Designing a minibinder against a Lactobacillus PTS sugar transporter IIA component

A loop methionine, the first of an adjacent pair, is the landmark of this site on the PTS sugar transporter IIA component from Lactobacillus.

Target sequence: MFSLFKKKEKTNIVAPVSGKLIELERVKDPVFAKKMMGDGFAIVPNIQNQTFDVYAPTDAEIVSLPSTKHAVGLRNKEGQEILIHIGIDTVDLKGNGFTSYVNQGDYVHQGEKLISVDDSALKQNKLDDTVMVILVKGYANDLLINYGNKVDQDTNLIE

Starting minibinder, 65 residues: EVKIKDLTPEQDAALFKYFKENLGFFAMIFWVAKHGKPKKPEDFTEEEKKELFRLFKEERAKQQQ

Here is the predicted structure of the unmutated complex.
């Protein structure tokens, strides 16, 4: 039995970036829009043509951070797994425009900065900067999310 | 939402492209669970990637039930 005073993981999901919260089906790539990778949500960043930051949506281990930094994989102690995918086809930038503040294997806390994105580099390459949060494993179906509004980073989206 | 069991060959290839872009993540989910030990993304053969992809598709199909 673990101690009653052990710090509990935050398992709610907050917005990883400030912007407009939209349904996945509105993303301009059918693999994401048809939920082939999983259910989730997307945010169109408020900041355009400048650097924006992507923050941890929950307490988790960084289980994957590719060298291209276009995505980051998270797993919490409950075994829930999340993929944050930054933009569309942004793997093609080969890491250009992305700066990580974390390493694979790190444990991060909700609201901790993960990656900075130079949106002007995305725009120069005509790439969509929509940030997608894919709930790959361990989340219930039919999540209730209040789409359509602007959200701030750290706005609670999923209990 | 498209059902994973009903993917066209074009949809399957597009999904596999995104799967491979995130191979390290999916290997942590499916490879370690099945084989008991980690494997670096660069060390997977194409056949092993296809096996991981099959496991991913099985999980997605279960979630869609």
């Amino acid at each position: 039995m673990f101690s009653l005073f052990k710090k509990k993981e935050k398992t709610n999901i907050v917005a990883p970036v400030s912007g407009k919260l939209i349904e996945l089906e509105r993303v301009k790539d059918p693999v994401f829009a048809k939920k082939m990778m999983g259910d989730g949500f997307a945010i169109v960043p408020n900041i355009q043509n400048q650097t924006f930051d992507v923050y941890a949506p929950t307490d988790a281990e960084i289980v994957s951070l590719p060298s291209t930094k276009h995505a980051v994989g998270l797993r919490n102690k409950e075994g829930q797994e999340i993929l944050i995918h930054i933009g569309i086809d942004t793997v093609d930038l080969k890491g250009n425009g992305f700066t990580s503040y974390v390493n694979q294997g790190d444990y991060v806390h909700q609201g901790e900065k993960l990656i900075s994105v130079d949106d002007s580099a995305l725009k120069q390459n005509k790439l969509d900067d929509t940030v997608m949060v894919i709930l790959v494993k361990g989340y219930a179906n039919d999540l209730l999310i209040n789409y359509g509004n602007k959200v701030d980073q750290d706005t609670n989206l999923i209990e | 939402e498209v059902k994973i069991k009903d993917l066209t060959p074009e949809q399957d290839a597009a999904l596999f492209k995104y799967f491979k872009e995130n191979l390290g993540f999916f290997a942590m989910i499916f490879w370690v669970a099945k084989h008991g030990k980690p494997k670096k993304p660069e060390d997977f053969t194409e056949e092993e990637k296809k096996e991981l992809f099959r496991l991913f598709k099985e999980e997605r199909a279960k979630q869609q039930q």

At the start, the binder's N-terminal loop and three helices gathered around target Met36 and Met37, while helix 2 also lay against the target's strands. Nothing was measured in a laboratory: all structures and effects were computed. Each variant was made from, and compared with, the best design so far, called the template.

Leu15Tyr changed a helix 1 leucine that rested on target Met36 and Met37. The variant ranked lower. Tyrosine touched both methionines and hydrogen-bonded to the Met36 backbone, but binder Glu1, Val2 and Gln11 lost contacts, suggesting that the ring crowded its neighbours.

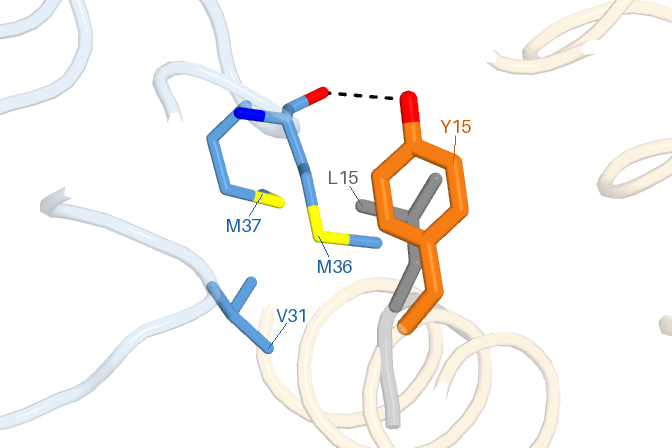
Leu15Tyr, with the old side chain gray, the new one orange, and target Val31, Met36 and Met37 blue. Throughout, dashed lines are the polar contacts of just the one model drawn; the description keeps to bonds found in a majority of the models.

Gln11Glu altered another helix 1 residue lying against target Met36. Predicted binding was greatly reduced, and no reliable bound arrangement emerged. Since the two side chains are similar in shape, a charge beside the nonpolar methionine was the likely problem.

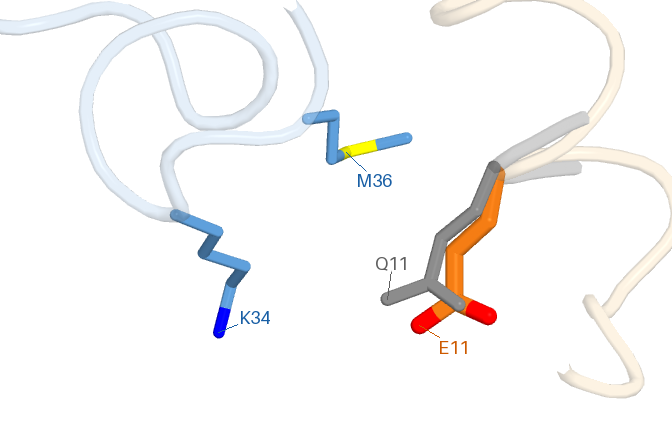
Gln11Glu laid onto the template's pose, with target Lys34 and Met36.

In helix 3, Arg60Tyr replaced an arginine that hydrogen-bonded to the target backbone at Lys35 and Met36 and touched Gly38. It ranked far lower. Tyrosine bonded only to Lys35, though it touched Met36 and Gly38, and binder Val2 and Gln63 lost contacts. A rigid ring may suit this loop less well than arginine's flexible, charged arm.

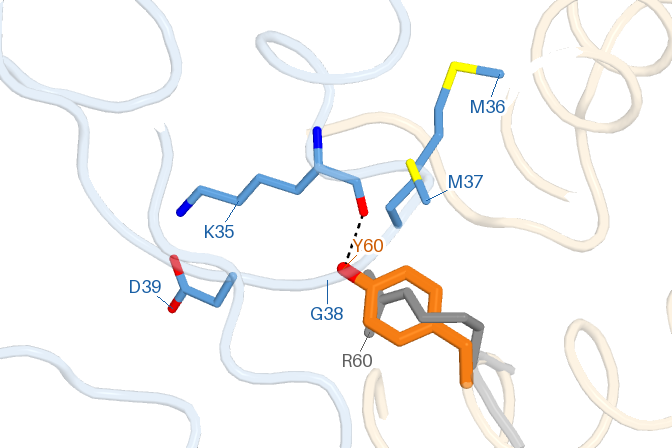
Arg60Tyr beside the target loop from Lys35 to Asp39.

Ile29Phe exchanged a helix 2 residue that leaned on target Glu81. The mutation was expected to hurt. Phenylalanine met the same glutamate, so the contacts offered no explanation.

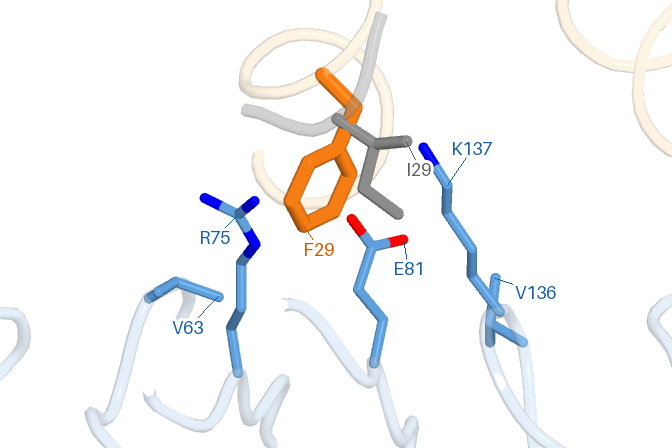
Ile29Phe with target Val63, Arg75, Glu81 and Val136.

Leu15Arg returned to the leucine on the target's methionine pair. It was predicted to impair binding severely. The binder could not be placed with confidence, probably because burying a charge against methionines is costly.

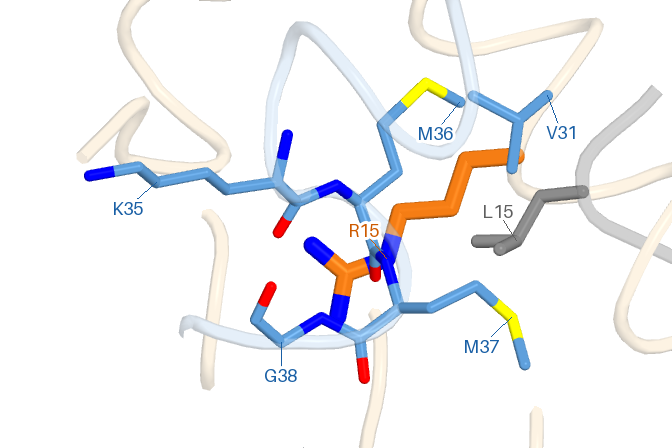
Leu15Arg overlaid on the template's pose, near target Val31, Met36 and Met37.

Gln11Lys put a positive charge where glutamine had touched target Met36. This variant ranked far lower, and its docking was uncertain. Together with the glutamate result, this suggested that neither charge suited the position.

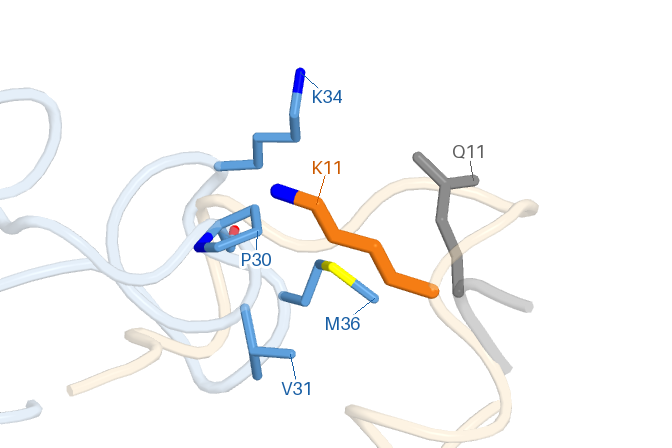
Gln11Lys superimposed on the template's pose, with target Val31, Lys34 and Met36.

Ile4Val shortened a residue in the binder's N-terminal loop that only grazed target Met36. Predicted binding was improved, and the variant became the template. Valine settled against the methionine, perhaps because a smaller side chain let the loop approach more closely.

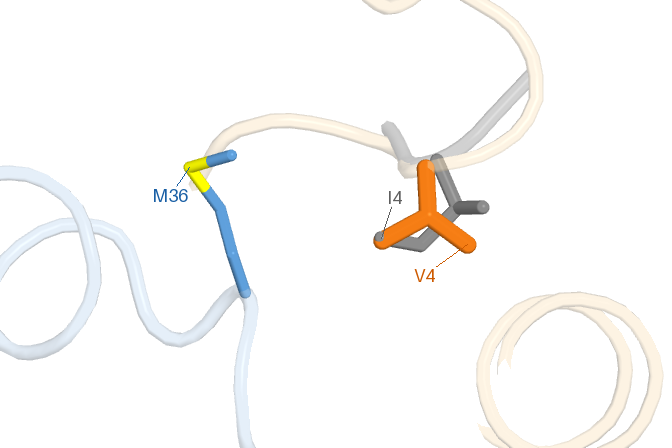
Ile4Val next to target Met36.

Phe25Lys changed a helix 2 residue that covered target Val63, Ser64, Gly73, Glu81, Ile82, Leu83 and Val136, with its backbone hydrogen-bonded to Ser64. The variant was predicted to bind much more weakly. Lysine reached only Val63, Glu81 and Val136, and neighbouring contacts shifted. A thin, charged chain presumably could not fill this largely nonpolar patch.

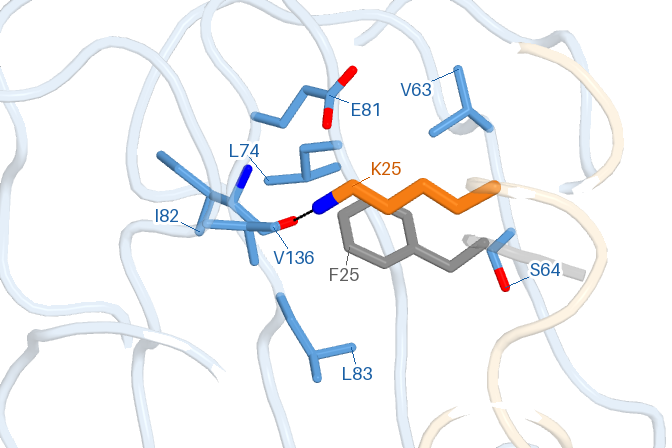
Phe25Lys among target Val63, Ser64, Glu81, Leu83 and Val136.

Tyr18Phe removed the hydroxyl from a helix 1 residue that hydrogen-bonded to target Asp29 and touched Val31, Phe32 and Met37. It ranked lower. The ring kept its nonpolar partners, left Asp29 and met target His85. Possibly a ring sat well here only when its hydroxyl anchored it.

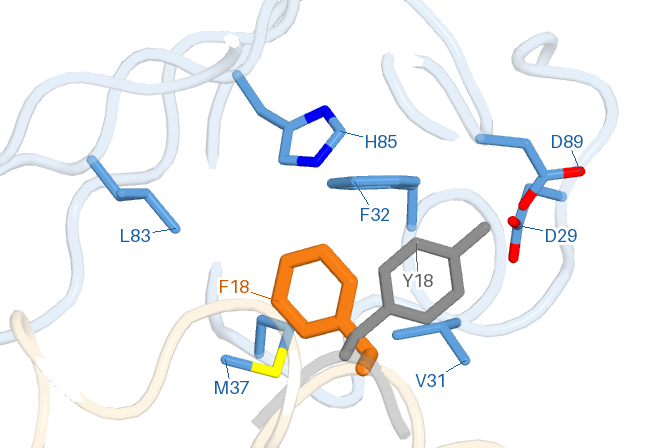
Tyr18Phe with target Asp29, Val31, Phe32, Met37 and His85.

Val2Trp enlarged a loop residue that lay on target Lys34 and Met36, sharing a backbone-to-backbone hydrogen bond with Lys34. Predicted binding was reduced. Tryptophan still bonded to the Lys34 backbone and also reached Lys35, but binder Gln11 left Met36, hinting that the bulk disturbed nearby packing.

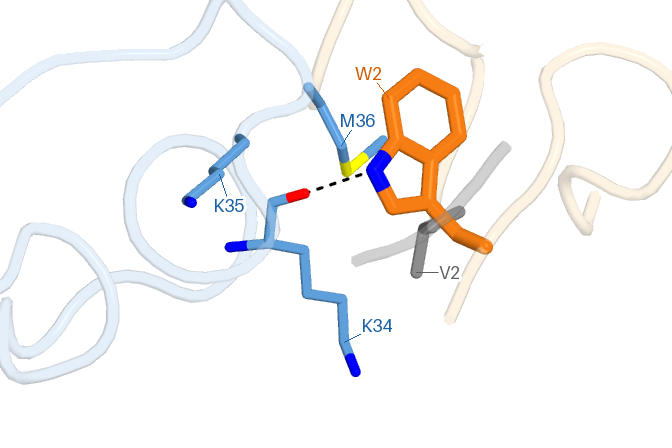
Val2Trp alongside target Lys34, Lys35 and Met36.

Phe56Asp swapped out a helix 3 ring that rested on target Met37. The change was expected to hurt badly, and no dependable model of the complex resulted. Aspartate likely both uncovered the methionine and brought charge into a nonpolar cluster.

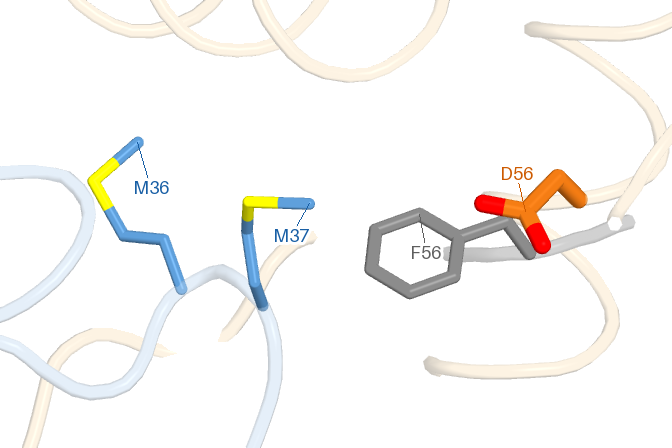
Phe56Asp near target Met36 and Met37.

Arg60Thr replaced the arginine, which in this template bonded to the target's Lys35 backbone and touched Gly38. The variant ranked far lower. Threonine merely brushed Lys35 and Met36, while binder Val2 and Gln11 came away from Met36. It was probably too short to secure the loop.

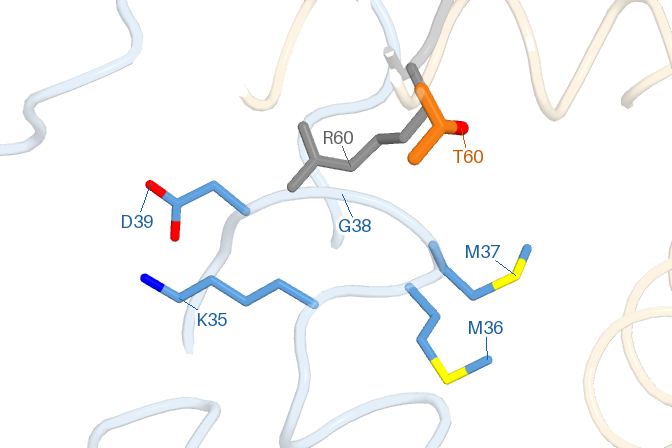
Arg60Thr with target Lys35 through Asp39.

Arg60Glu reversed the charge of that same partner of target Lys35 and Gly38. Predicted binding was sharply reduced, with no trustworthy placement of the binder. Glutamate cannot donate hydrogen bonds to backbone carbonyls, and nearby target Asp39 may have repelled it.

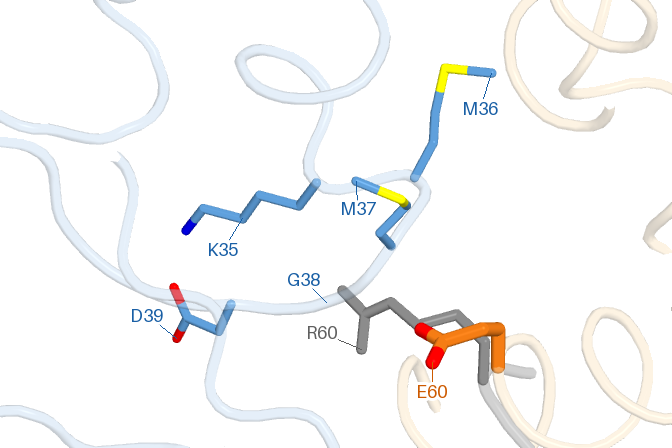
Arg60Glu by target Lys35, Gly38 and Asp39.

Phe26Val trimmed a helix 2 ring in contact with target Met37. It was predicted to impair binding greatly. Valine found no stable target partner, binder Tyr18 lost target Met37, and binder Phe25 lost target Leu83, although some new histidine contacts appeared. The ring had probably supported its neighbours as well as the methionine.

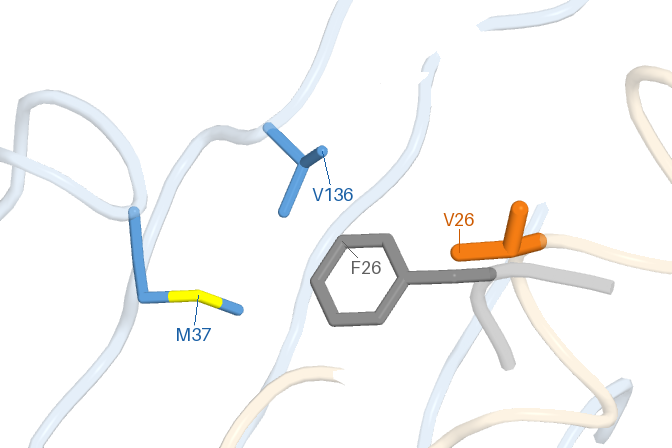
Phe26Val with target Met37 and Val136.

Asn22Ile changed the loop between helices 1 and 2, where asparagine touched target Leu83. The variant ranked higher and became the template. Isoleucine kept that contact, plausibly as a better nonpolar match for leucine. Rearrangements may also have mattered: binder Glu21 gained hydrogen bonds to target His70 and His85, while binder Lys17 lost its salt bridge to target Asp89.

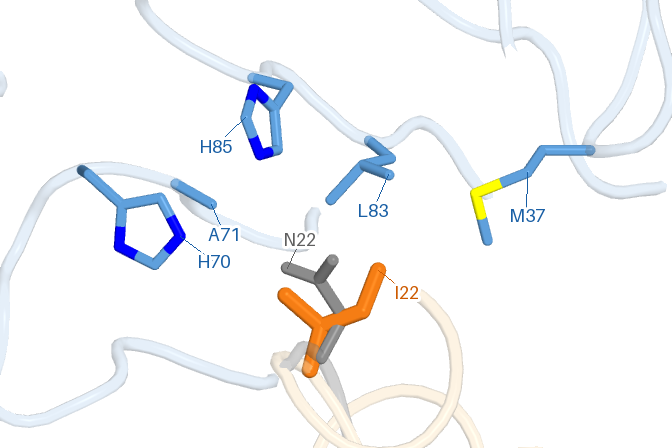
Asn22Ile amid target Met37, His70, Leu83 and His85.

Arg60Thr was then tried on the new template, where arginine still engaged target Lys35 and Gly38. Again the variant was predicted to bind far more weakly. Threonine only skimmed target Met36, and binder Val4 and Phe56 lost their methionine contacts, consistent with too little reach.

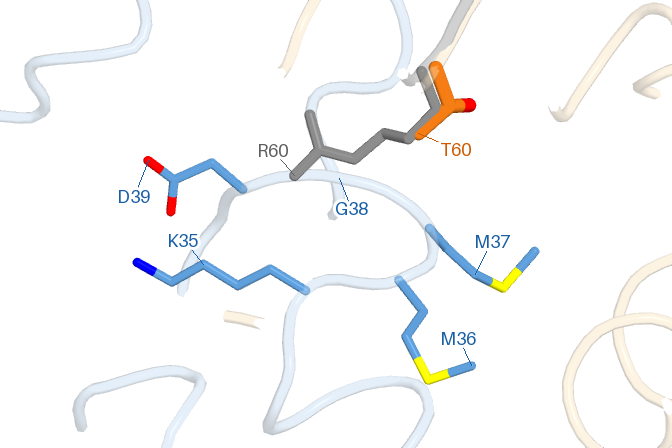
Arg60Thr and the target loop spanning Lys35 to Asp39.

Tyr18Ile revisited the tyrosine that bonded to target Asp29 and lay on Val31, Phe32 and Met37. The mutation was expected to help and was carried forward. Isoleucine kept the nonpolar contacts without Asp29, so that bond was dispensable. Elsewhere, binder Phe25 and Met28 regained contacts with target Ile82 and Arg75, respectively, while binder Gln11 and Glu21 left target Met36 and His70. A compact, branched side chain may have fitted better than either ring.

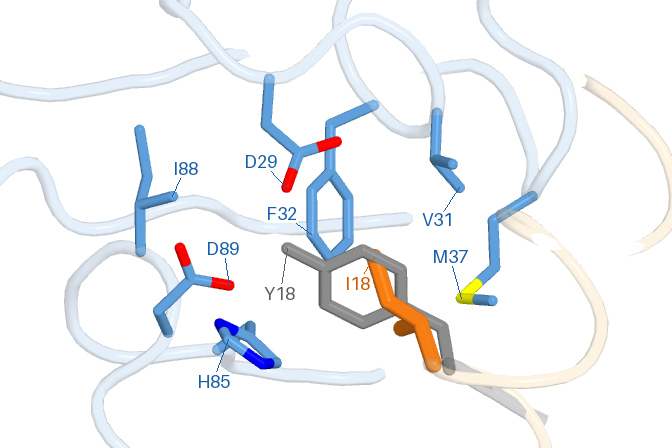
Tyr18Ile with target Asp29, Val31, Phe32 and Met37.

Phe56Tyr added a hydroxyl to the ring on target Met37. It ranked lower. Tyrosine stayed on Met37 and hydrogen-bonded to the backbone of both methionines, but binder Met28 lost its bond to target Arg75. The new bonds may not have repaid the cost of stripping water from the hydroxyl.

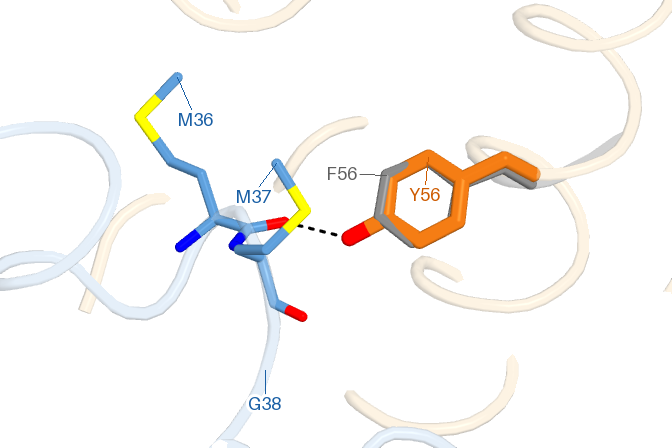
Phe56Tyr beside target Met36, Met37 and Gly38.

The best design carried Ile4Val + Tyr18Ile + Asn22Ile. It ranked far higher than the start, and its interface was predicted with confidence.

Final sequence: EVKVKDLTPEQDAALFKIFKEILGFFAMIFWVAKHGKPKKPEDFTEEEKKELFRLFKEERAKQQQ

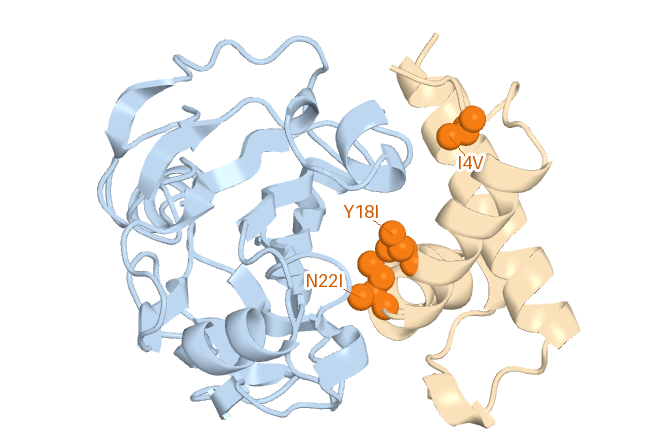
The final complex, with the target pale blue, the binder pale orange and the mutated side chains as orange spheres.

Overall, the predictions favored a close, nonpolar enclosure of target Met36 and Met37, supplied by binder Val2, Val4, Leu7, Leu15, Ile18, Phe26 and Phe56. Aliphatic side chains were preferred at binder positions 2, 4, 15 and 18, and phenylalanine at 26 and 56. Against the target's strands, the preferred binder residues were Phe25, Ile22 and Ile29. At binder position 60, arginine reaching the target's loop backbone outranked every replacement tried.

The predictions argued most strongly against charge at binder positions 11, 15, 25 and 56, against shrinking Phe26, and against replacing Arg60. They also disfavored bulkier aromatics at 2, 15, 29 and 56, even when these added hydrogen bonds.